# Editing a nanobody against ribosomal protein bL21

The target is large ribosomal subunit protein bL21 from Amygdalobacter.

Target sequence: MYAIIATGGKQYRVAVGEDVFVEKLELEAGQSVELAVLAISDENGLHLQDQLQNSKVVASVVKQGKNKKIYVMRYTPKKRSKRKQGHRQPYTRLHIESITL

Starting nanobody, numbered sequentially along its chain: QVKLQQSGGGLVQPGGSLRLSCAASESLFSFEIMGWYRQAPGNQRELVATIFRDGMIHYADSVKGRFTISRDNAKNTVYLQMNNLEPGDTAVYYCNLAKVPGLSTTEQYWGQGTQVTVSS

The two are predicted to dock like this:
């Protein structure tokens, strides 16, 4: 069972017990939050729109941070060094507590 | 207020093609998910095709390989190209677009429906 949620202009595929790193939310560690649900997939298939009327995805805030980055490894013909050019992006780490259809 | 204007339905013979259009009154970039549903008389409304803002696409099994969902961001329009139509495709087709204006809130907008009739 998984859900697709939307926050901060991005979409995330999540399952209960997973952590997800999202665009910063103004919440404190330990606080619970309901997330906007776009889809839920279960044994009966993909549920959308009016099938989500009573659905919930609840997460808890694990931490707030600024140094989460994603490195993209690329093969280049001119290898000199692994130069990392990171941007300090604010993020919120969420733990997915429940997905209810 | 978001308005959705549907067009493109009609009567077609089996094996024929139609393209449905759903024009939104604002940028498609403001919507997280866009899709098409259909409802035949006496049946529940069923999902046909969905496109997420990031480009992920889902089709119902009954239409895979025959229908194609697409969008034109310049015209704020979502399309459903329907090929190899069968009598079982006869239904009213509805477009549905959804926003996420807040943290946990979704807003859904429905078109008024377009009749598609496949008659032998």
């Amino acid at each position: 069972m998984y859900a697709i949620i939307a926050t901060g202009g991005k979409q995330y595929r999540v399952a209960v017990g997973e952590d997800v790193f999202v665009e910063k939310l103004e919440l404190e560690a330990g606080q619970s939050v309901e997330l906007a649900v776009l889809a839920i997939s279960d044994e009966n298939g993909l549920h959308l729109q009016d099938q989500l009327q009573n659905s919930k995805v609840v997460a808890s805030v694990v931490k707030q941070g600024k140094n989460k980055k994603i490195y993209v490894m690329r093969y280049t013909p001119k290898k000199r060094s692994k130069r990392k050019q990171g941007h300090r992006q604010p993020y919120t780490r969420l733990h997915i507590e429940s997905i209810t259809l | 207020q978001v308005k959705l204007q549907q067009s493109g339905g009609g009567l077609v013979q089996p094996g024929g093609s139609l393209r449905l259009s759903c024009a939104a009154s604002e940028s498609l970039f403001s919507f997280e998910i866009m899709g098409w549903y259909r409802q035949a008389p006496g049946n529940q409304r069923e999902l046909v095709a969905t496109i997420f803002r990031d480009g992920m696409i889902h089709y119902a099994d009954s239409v895979k390989g025959r229908f194609t969902i697409s969008r034109d961001n310049a015209k704020n329009t979502v399309y459903l190209q329907m090929n190899n139509l069968e009598p079982g495709d006869t239904a009213v087709y509805y477009c549905n677009l959804a926003k996420v204006p807040g943290l946990s809130t979704t807003e859904q907008y429905w078109g008024q429906g377009t009749q598609v009739t496949v008659s032998s």

All structures, and all judgments of whether an edit strengthens, weakens or preserves binding, are computed rather than measured.

## The CDR2 and CDR3 loops

Trial 1 combines F52→P, T105→N and Q108→E. In silico, affinity falls far below that of the starting design, which remains the template, the best design so far and the base for new edits. In the template, binder F52 packs against target I4, Q11, L38 and A39, binder T105 grazes target A36, and binder Q108 rests on target Q49. The variant cannot be placed reliably on the target, so its contacts are unknown. Proline removes an aromatic ring and restricts the backbone, making it a plausible cause, though the other edits may contribute.

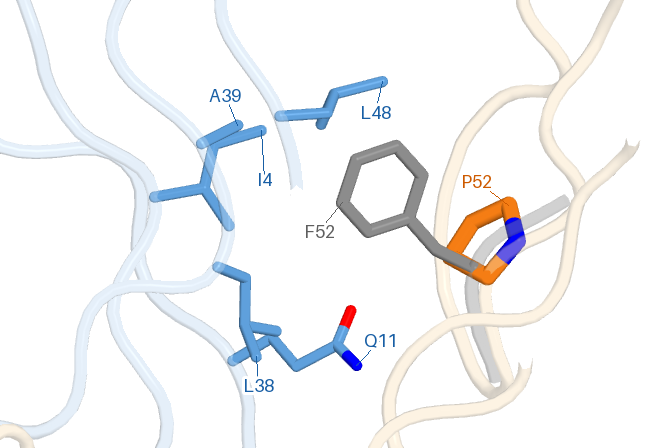
F52→P, with the variant laid onto the earlier design's pose, showing the old side chain in gray, the new one in orange and target I4, Q11, L38, A39 and L48 in blue. Each close-up shows one of several predicted models, with close polar atoms joined by dashes; the discussion ignores those that don't recur across predictions.

Trial 2 makes the edit R53→K in CDR2. Compared with the template, this binder shows a predicted gain in affinity. The arginine lies against target G9 and hydrogen-bonds to its backbone, whereas the lysine keeps the positive charge but only brushes target G9 and Q11. These lighter contacts do not explain the gain. K53 is carried forward.

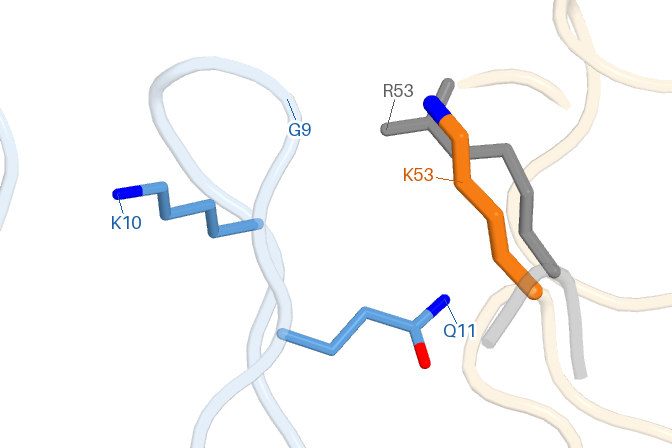
R53→K beside target G9, K10 and Q11.

Trial 3 pairs T106→K with Q108→D in CDR3. What the pair does, in the model, is boost binding. Binder T106 lightly touches target A36 and V37, and the longer lysine skims target V37, L38 and Q49. At binder position 108, packing against target Q49 gives way to a hydrogen bond, while binder Y37 loses its own bond to that glutamine. A carboxylate is a good acceptor for a glutamine amide, which may help, but neither edit is tested alone. Both join the template.

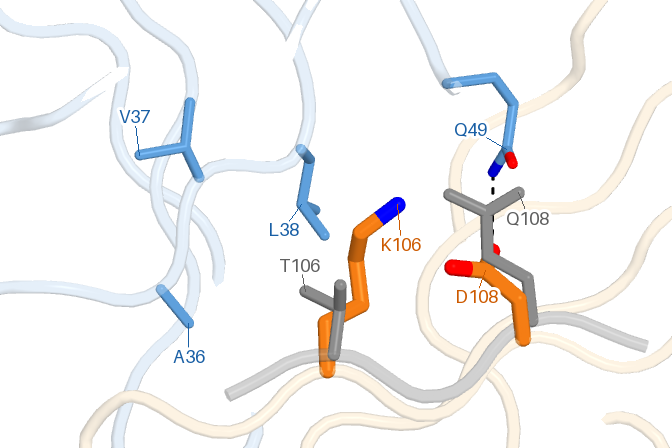
T106→K and Q108→D with target A36, V37, L38 and Q49.

Trial 4 introduces M56→F, A98→L and P101→V. With these edits, the complex is predicted to be tighter. Binder F56 sits on target I4 as the methionine did, offering it a broader, more rigid surface. In CDR3, L98 just reaches target L38 and Q49, where alanine had no lasting contact, and position 101 stays clear of the target. Nearby, binder K106 gains a hydrogen bond to the backbone of target V37, binder S104 shifts from target E34 to A36, and binder V100 leaves target A6. The gain could come from nonpolar packing or a resettled loop, and all three edits are kept.

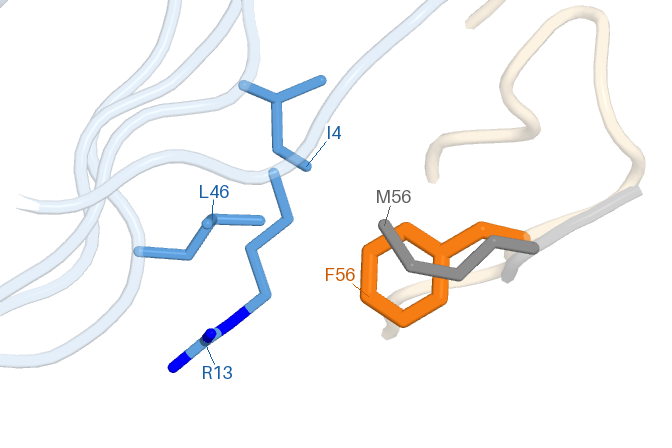
M56→F with target I4, R13 and L46.

## The nonpolar contacts of binder positions 52 and 103

Trial 5 tries I33→N, F52→L and L103→V. The variant's computed affinity declines steeply relative to the template. In CDR1, the polar asparagine gives up the isoleucine's contact with target L38. Binder L52 keeps target I4 but no longer covers Q11, L38 or A39, and binder V103 keeps target V33 but loses L25. A salt bridge from binder R45 to target D50 also disappears. Shrinking several nonpolar contacts at once probably accounts for the loss, and the edits are dropped.

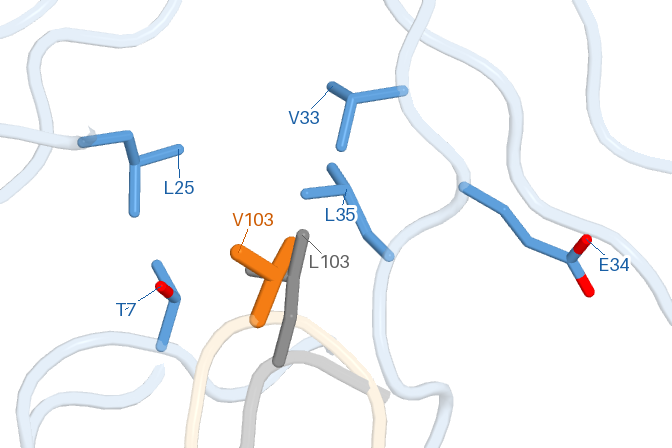
L103→V among target T7, L25, V33, E34 and L35.

Trial 6 combines F52→Y and D108→T. The binder carrying them shows essentially no change in predicted affinity. The tyrosine packs against target L38 and hydrogen-bonds to its backbone, but lacks the phenylalanine's packing with target I4, Q11 and A39. Target Q49 loses its hydrogen bonds to binder positions 108 and 96 and regains the one to binder Y37. The exchanges appear to balance, and the template stands.

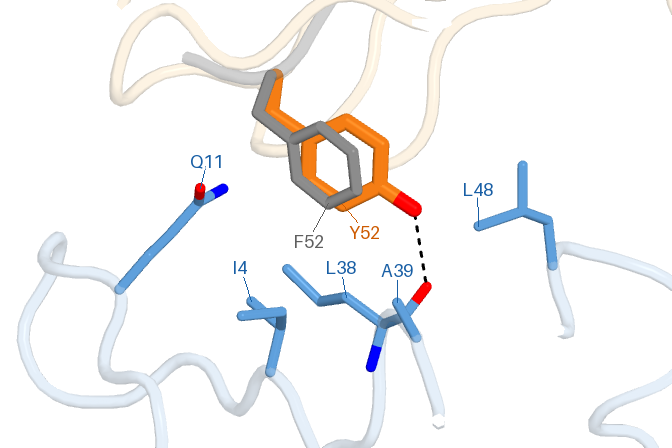
F52→Y with target I4, Q11, L38, A39 and L48.

Trial 7 makes the edits F52→L, L103→Y and S104→D. Their modelled effect is to leave binding about as it was. Binder L52 only grazes target I4 and Q11, and D104 trades the serine's packing against target A36 for light contact with E34 through A36. Binder Y103, however, adds target L27 and L35 to the leucine's partners, L25 and V33, and forms a main-chain hydrogen bond with target A36. The larger ring may compensate for what is lost at position 52. None of the edits is retained.

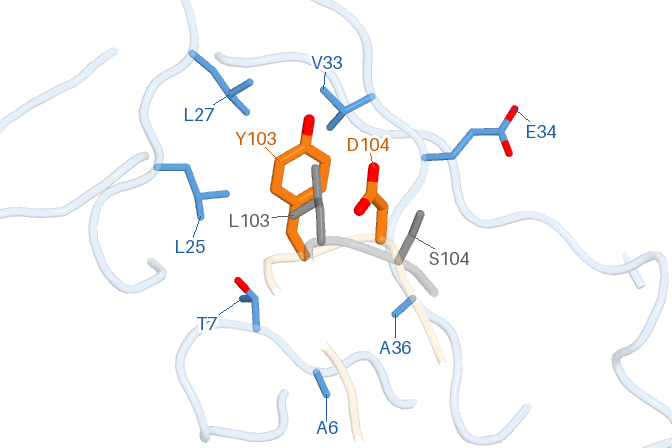
L103→Y and S104→D near target L25, L27, V33, E34 and A36.

## CDR1 and the start of CDR3

Trial 8 tests K99→R in CDR3. With arginine in place, the predicted complex is about as tight as before. Neither side chain makes lasting contact with the target, and the charge is conserved, so the interface probably senses little difference. The template keeps K99.

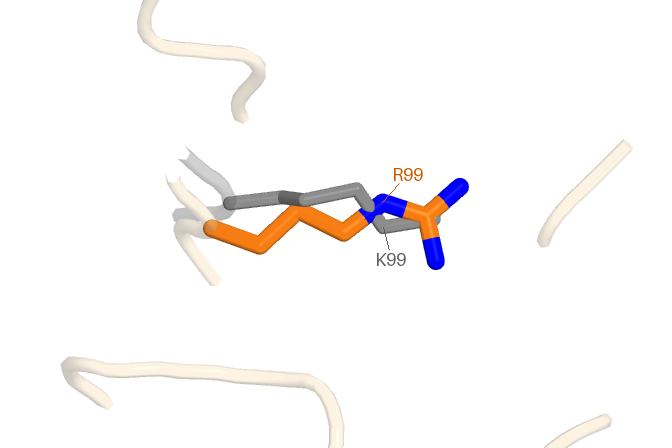
K99→R, with no target residue close enough to be drawn.

Trial 9 brings together E32→W, V100→M and L103→H. In silico, affinity drops sharply relative to the template. Binder E32 packs against target A6 and L38 and hydrogen-bonds to Q11 through both backbone and side chain. Tryptophan spreads over target A6, G9, K10 and Q11 without those bonds. Binder position 100 moves from target A36 to L38, while the more polar H103 leaves target L25 and V33 and merely brushes A36. Losing both polar anchoring and nonpolar packing is a likely explanation, and the edits are discarded.

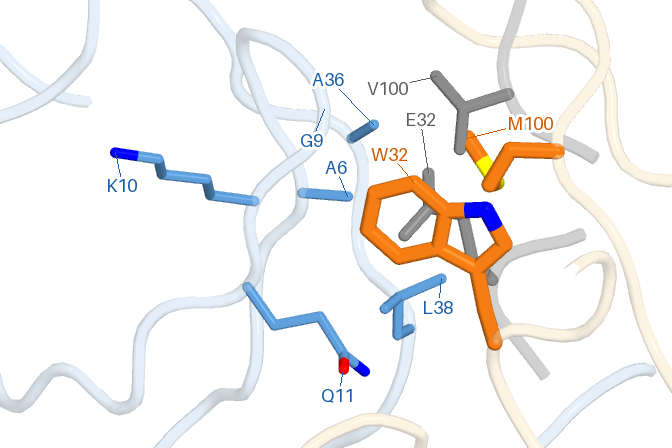
E32→W and V100→M with target A6, G9, K10, Q11, A36 and L38.

Trial 10 pairs F56→Y with V100→Y. Against the template, this binder shows a large predicted loss of affinity. Before the edits, binder F56 rests on target I4 and binder V100 on target A36. Afterward, the model finds no dependable arrangement of the complex. Tyrosine may be too bulky at position 100, or its hydroxyl may suit position 56 poorly, but there are no new contacts to decide between these ideas. The template is unchanged.

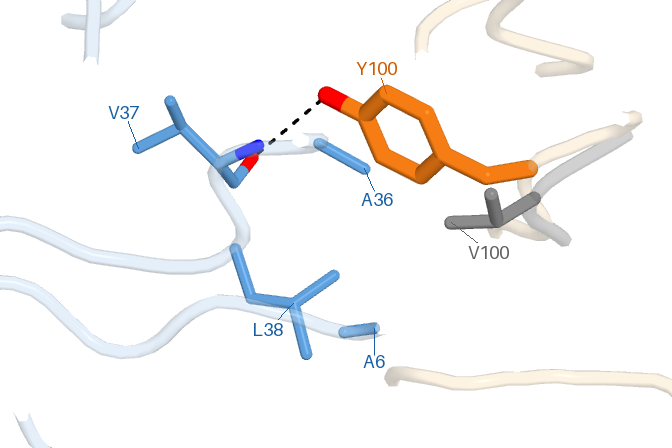
V100→Y with target A6, A36, V37 and L38.

Trial 11 makes the edit M34→V in CDR1. It is expected to do little or nothing to binding. Neither residue engages the target steadily, consistent with a position that usually points into a nanobody's core. Binder F52 picks up contact with target L48 without evident benefit, and M34 stays.

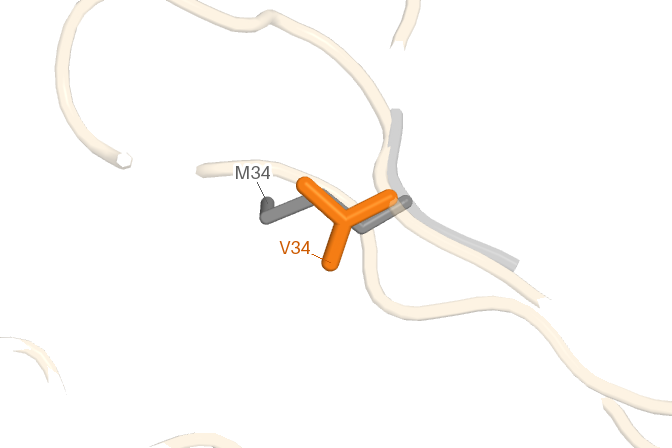
M34→V, with no target residue near enough to appear.

## The CDR2 face and its neighbors

Trial 12 introduces K53→Y. The modelled complex is much weaker. Like the lysine, the tyrosine only skims target G9 and Q11, so the contacts offer no explanation. Charge or flexibility might matter, although charge alone cannot explain the earlier preference for lysine over arginine. K53 remains in the template.

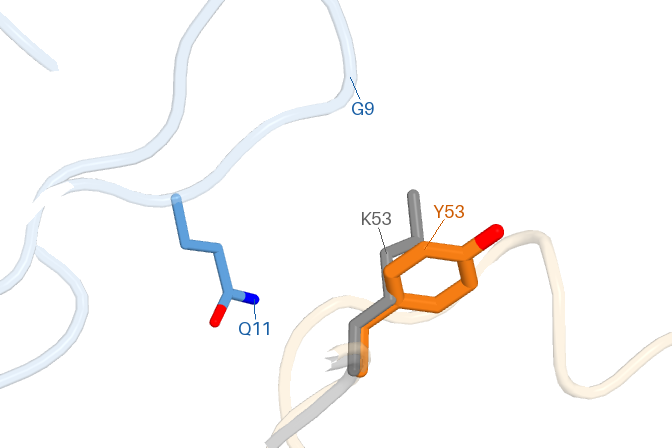
K53→Y beside target G9 and Q11.

Trial 13 combines F52→W, H58→P and L103→I. The variant's computed affinity declines relative to the template. Binder W52 keeps target I4, L38 and A39 but exchanges Q11 for L48. Proline gives up the histidine's packing against target L46, and binder I103 keeps target L25 while swapping V33 for L27. Target Q49 also loses its hydrogen bonds to binder N96 and D108, gaining one to binder Y37. With changes this widespread, no single edit can be blamed, and all are set aside.

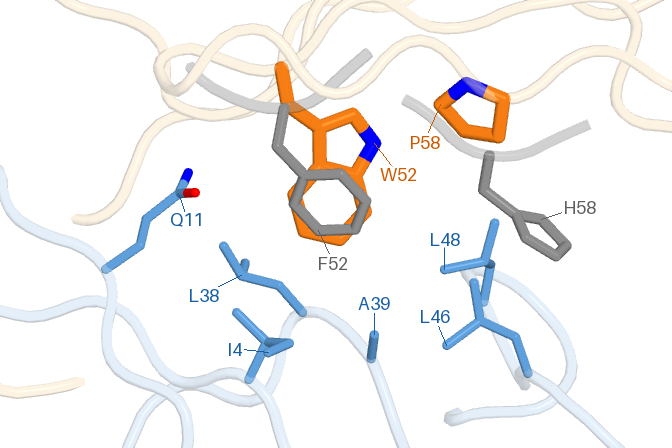
F52→W and H58→P with target I4, Q11, L38, A39, L46 and L48.

Trial 14 tests T50→V. The binder carrying it shows a predicted gain in affinity over the template. Both side chains pack against target L48 and have nearly the same shape, but valine has a methyl group where threonine has a hydroxyl. A fully nonpolar surface presumably suits the leucine better. The gain comes even though binder L103 loses contact with target V33, and V50 enters the template.

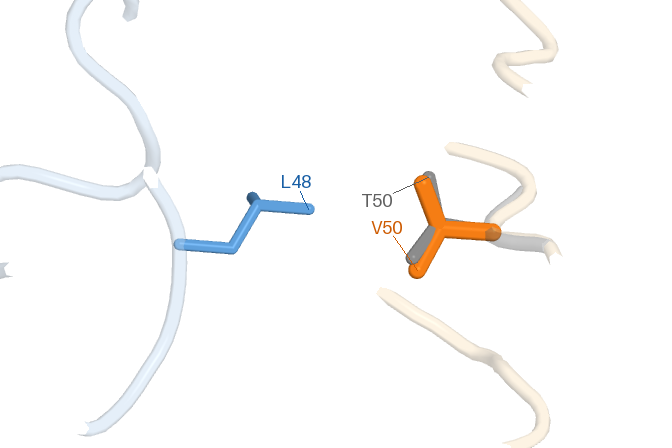
T50→V against target L48.

Trial 15 applies V50→T, F56→M and D108→Q, each restoring a starting residue. Their predicted effect is to reduce binding. Binder T50 has only slight contact with target L48, binder M56 still lies on target I4, and binder Q108 grazes target Q49 without the aspartate's hydrogen bond. Binder F52 and H58 gain contact with target L48, and binder Y37 bonds to target Q49, apparently without making up the difference. The result agrees with the earlier trials, and the template keeps V50, F56 and D108.

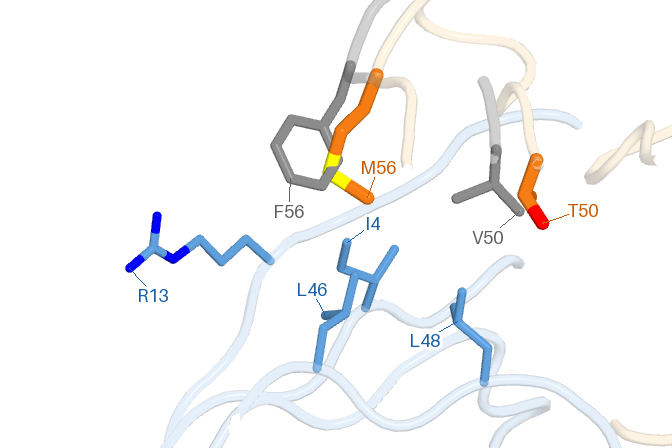
F56→M and V50→T with target I4, R13, L46 and L48.

Trial 16 introduces F52→S, D54→V and L103→R. With these edits, the complex is predicted to be far weaker. In the template, binder F52 covers the patch around target I4 and L38, binder D54 brushes target Q11, and binder L103 meets target L25. The variant yields no trustworthy placement. Serine is probably too small for that patch and arginine a poor partner for leucine, though neither idea is tested separately. The edits are dropped.

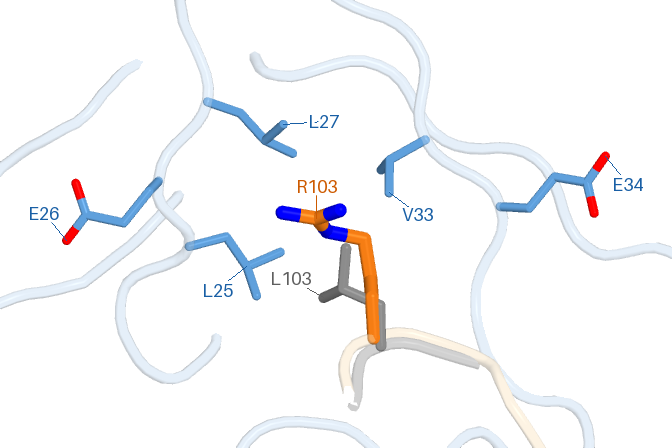
L103→R near target L25, E26, L27, V33 and E34.

Trial 17 looks at F52→W, D54→S and F56→Y. The prediction is greatly reduced binding. Tryptophan again trades target Q11 for L48, binder S54 loses the aspartate's light touch on target Q11, and binder Y56 no longer holds target I4. Both variants containing F56→Y fare badly, which suggests that a hydroxyl is unwelcome there, but each includes other edits. The template stands.

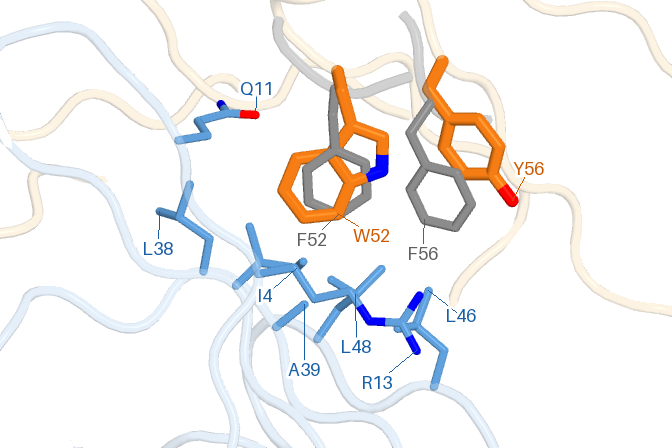
F52→W and F56→Y with target I4, Q11, R13, L38, A39, L46 and L48.

Trial 18 pairs F52→M with D54→G. In silico, affinity falls below the template's. Methionine preserves packing with target I4 and Q11 but loses L38 and A39, while glycine, like the aspartate, scarcely meets target Q11. A slender, flexible side chain seems to cover this patch less well than a ring, and glycine may also loosen the loop. Neither edit is kept.

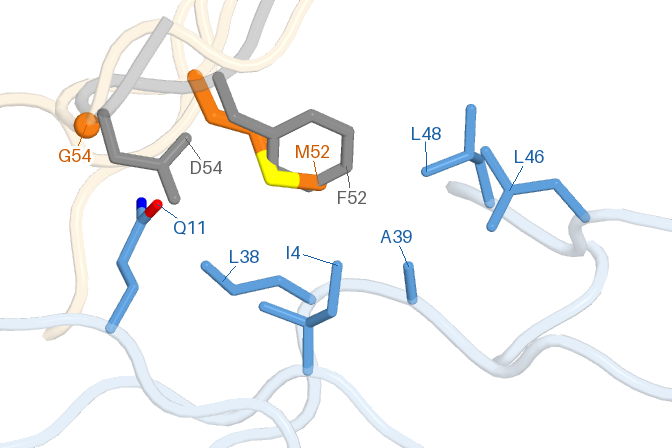
F52→M and D54→G with target I4, Q11, L38, A39, L46 and L48.

## The whole interface

The best design is the template from trial 14, carrying T50→V, R53→K, M56→F, A98→L, P101→V, T106→K and Q108→D. It is predicted to bind far better than the starting nanobody, and its interface is modelled with confidence.

Final sequence: QVKLQQSGGGLVQPGGSLRLSCAASESLFSFEIMGWYRQAPGNQRELVAVIFKDGFIHYADSVKGRFTISRDNAKNTVYLQMNNLEPGDTAVYYCNLLKVVGLSTKEDYWGQGTQVTVSS

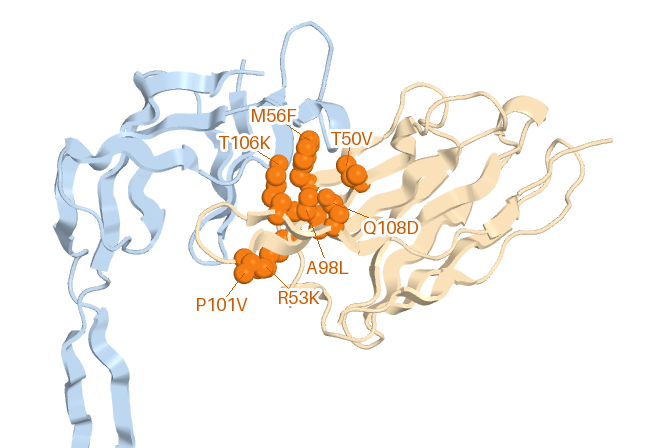
The final complex, with the target in pale blue, the binder in pale orange and the side chains that differ from the start as orange spheres.

The predictions favor a nonpolar CDR2 face. Binder F52 spans target I4, Q11, L38 and A39, flanked by binder F56 on target I4 and binder V50 on target L48. At its edge they prefer lysine at binder position 53, which hydrogen-bonds to the backbone of target G9 in the final model. Only V50 and K53 show their benefit as single edits. In CDR3, binder position 103 appears to need a large, mostly nonpolar side chain against target L25, either leucine or possibly tyrosine.

Around this packing, the favored design supplies polar partners: binder E32 for target Q11, binder N96 and D108 for target Q49, binder K106 for the backbone of target V37, and binder R45 for target D50. Conservative edits at binder positions 34 and 99 make little predicted difference.

The predictions argue directly against tyrosine at binder position 53. Less certainly, because the edits come in groups, they discourage proline, serine, methionine or tryptophan at 52, tyrosine at 56, bulkier residues at 32 and 100, and valine, histidine or arginine at 103.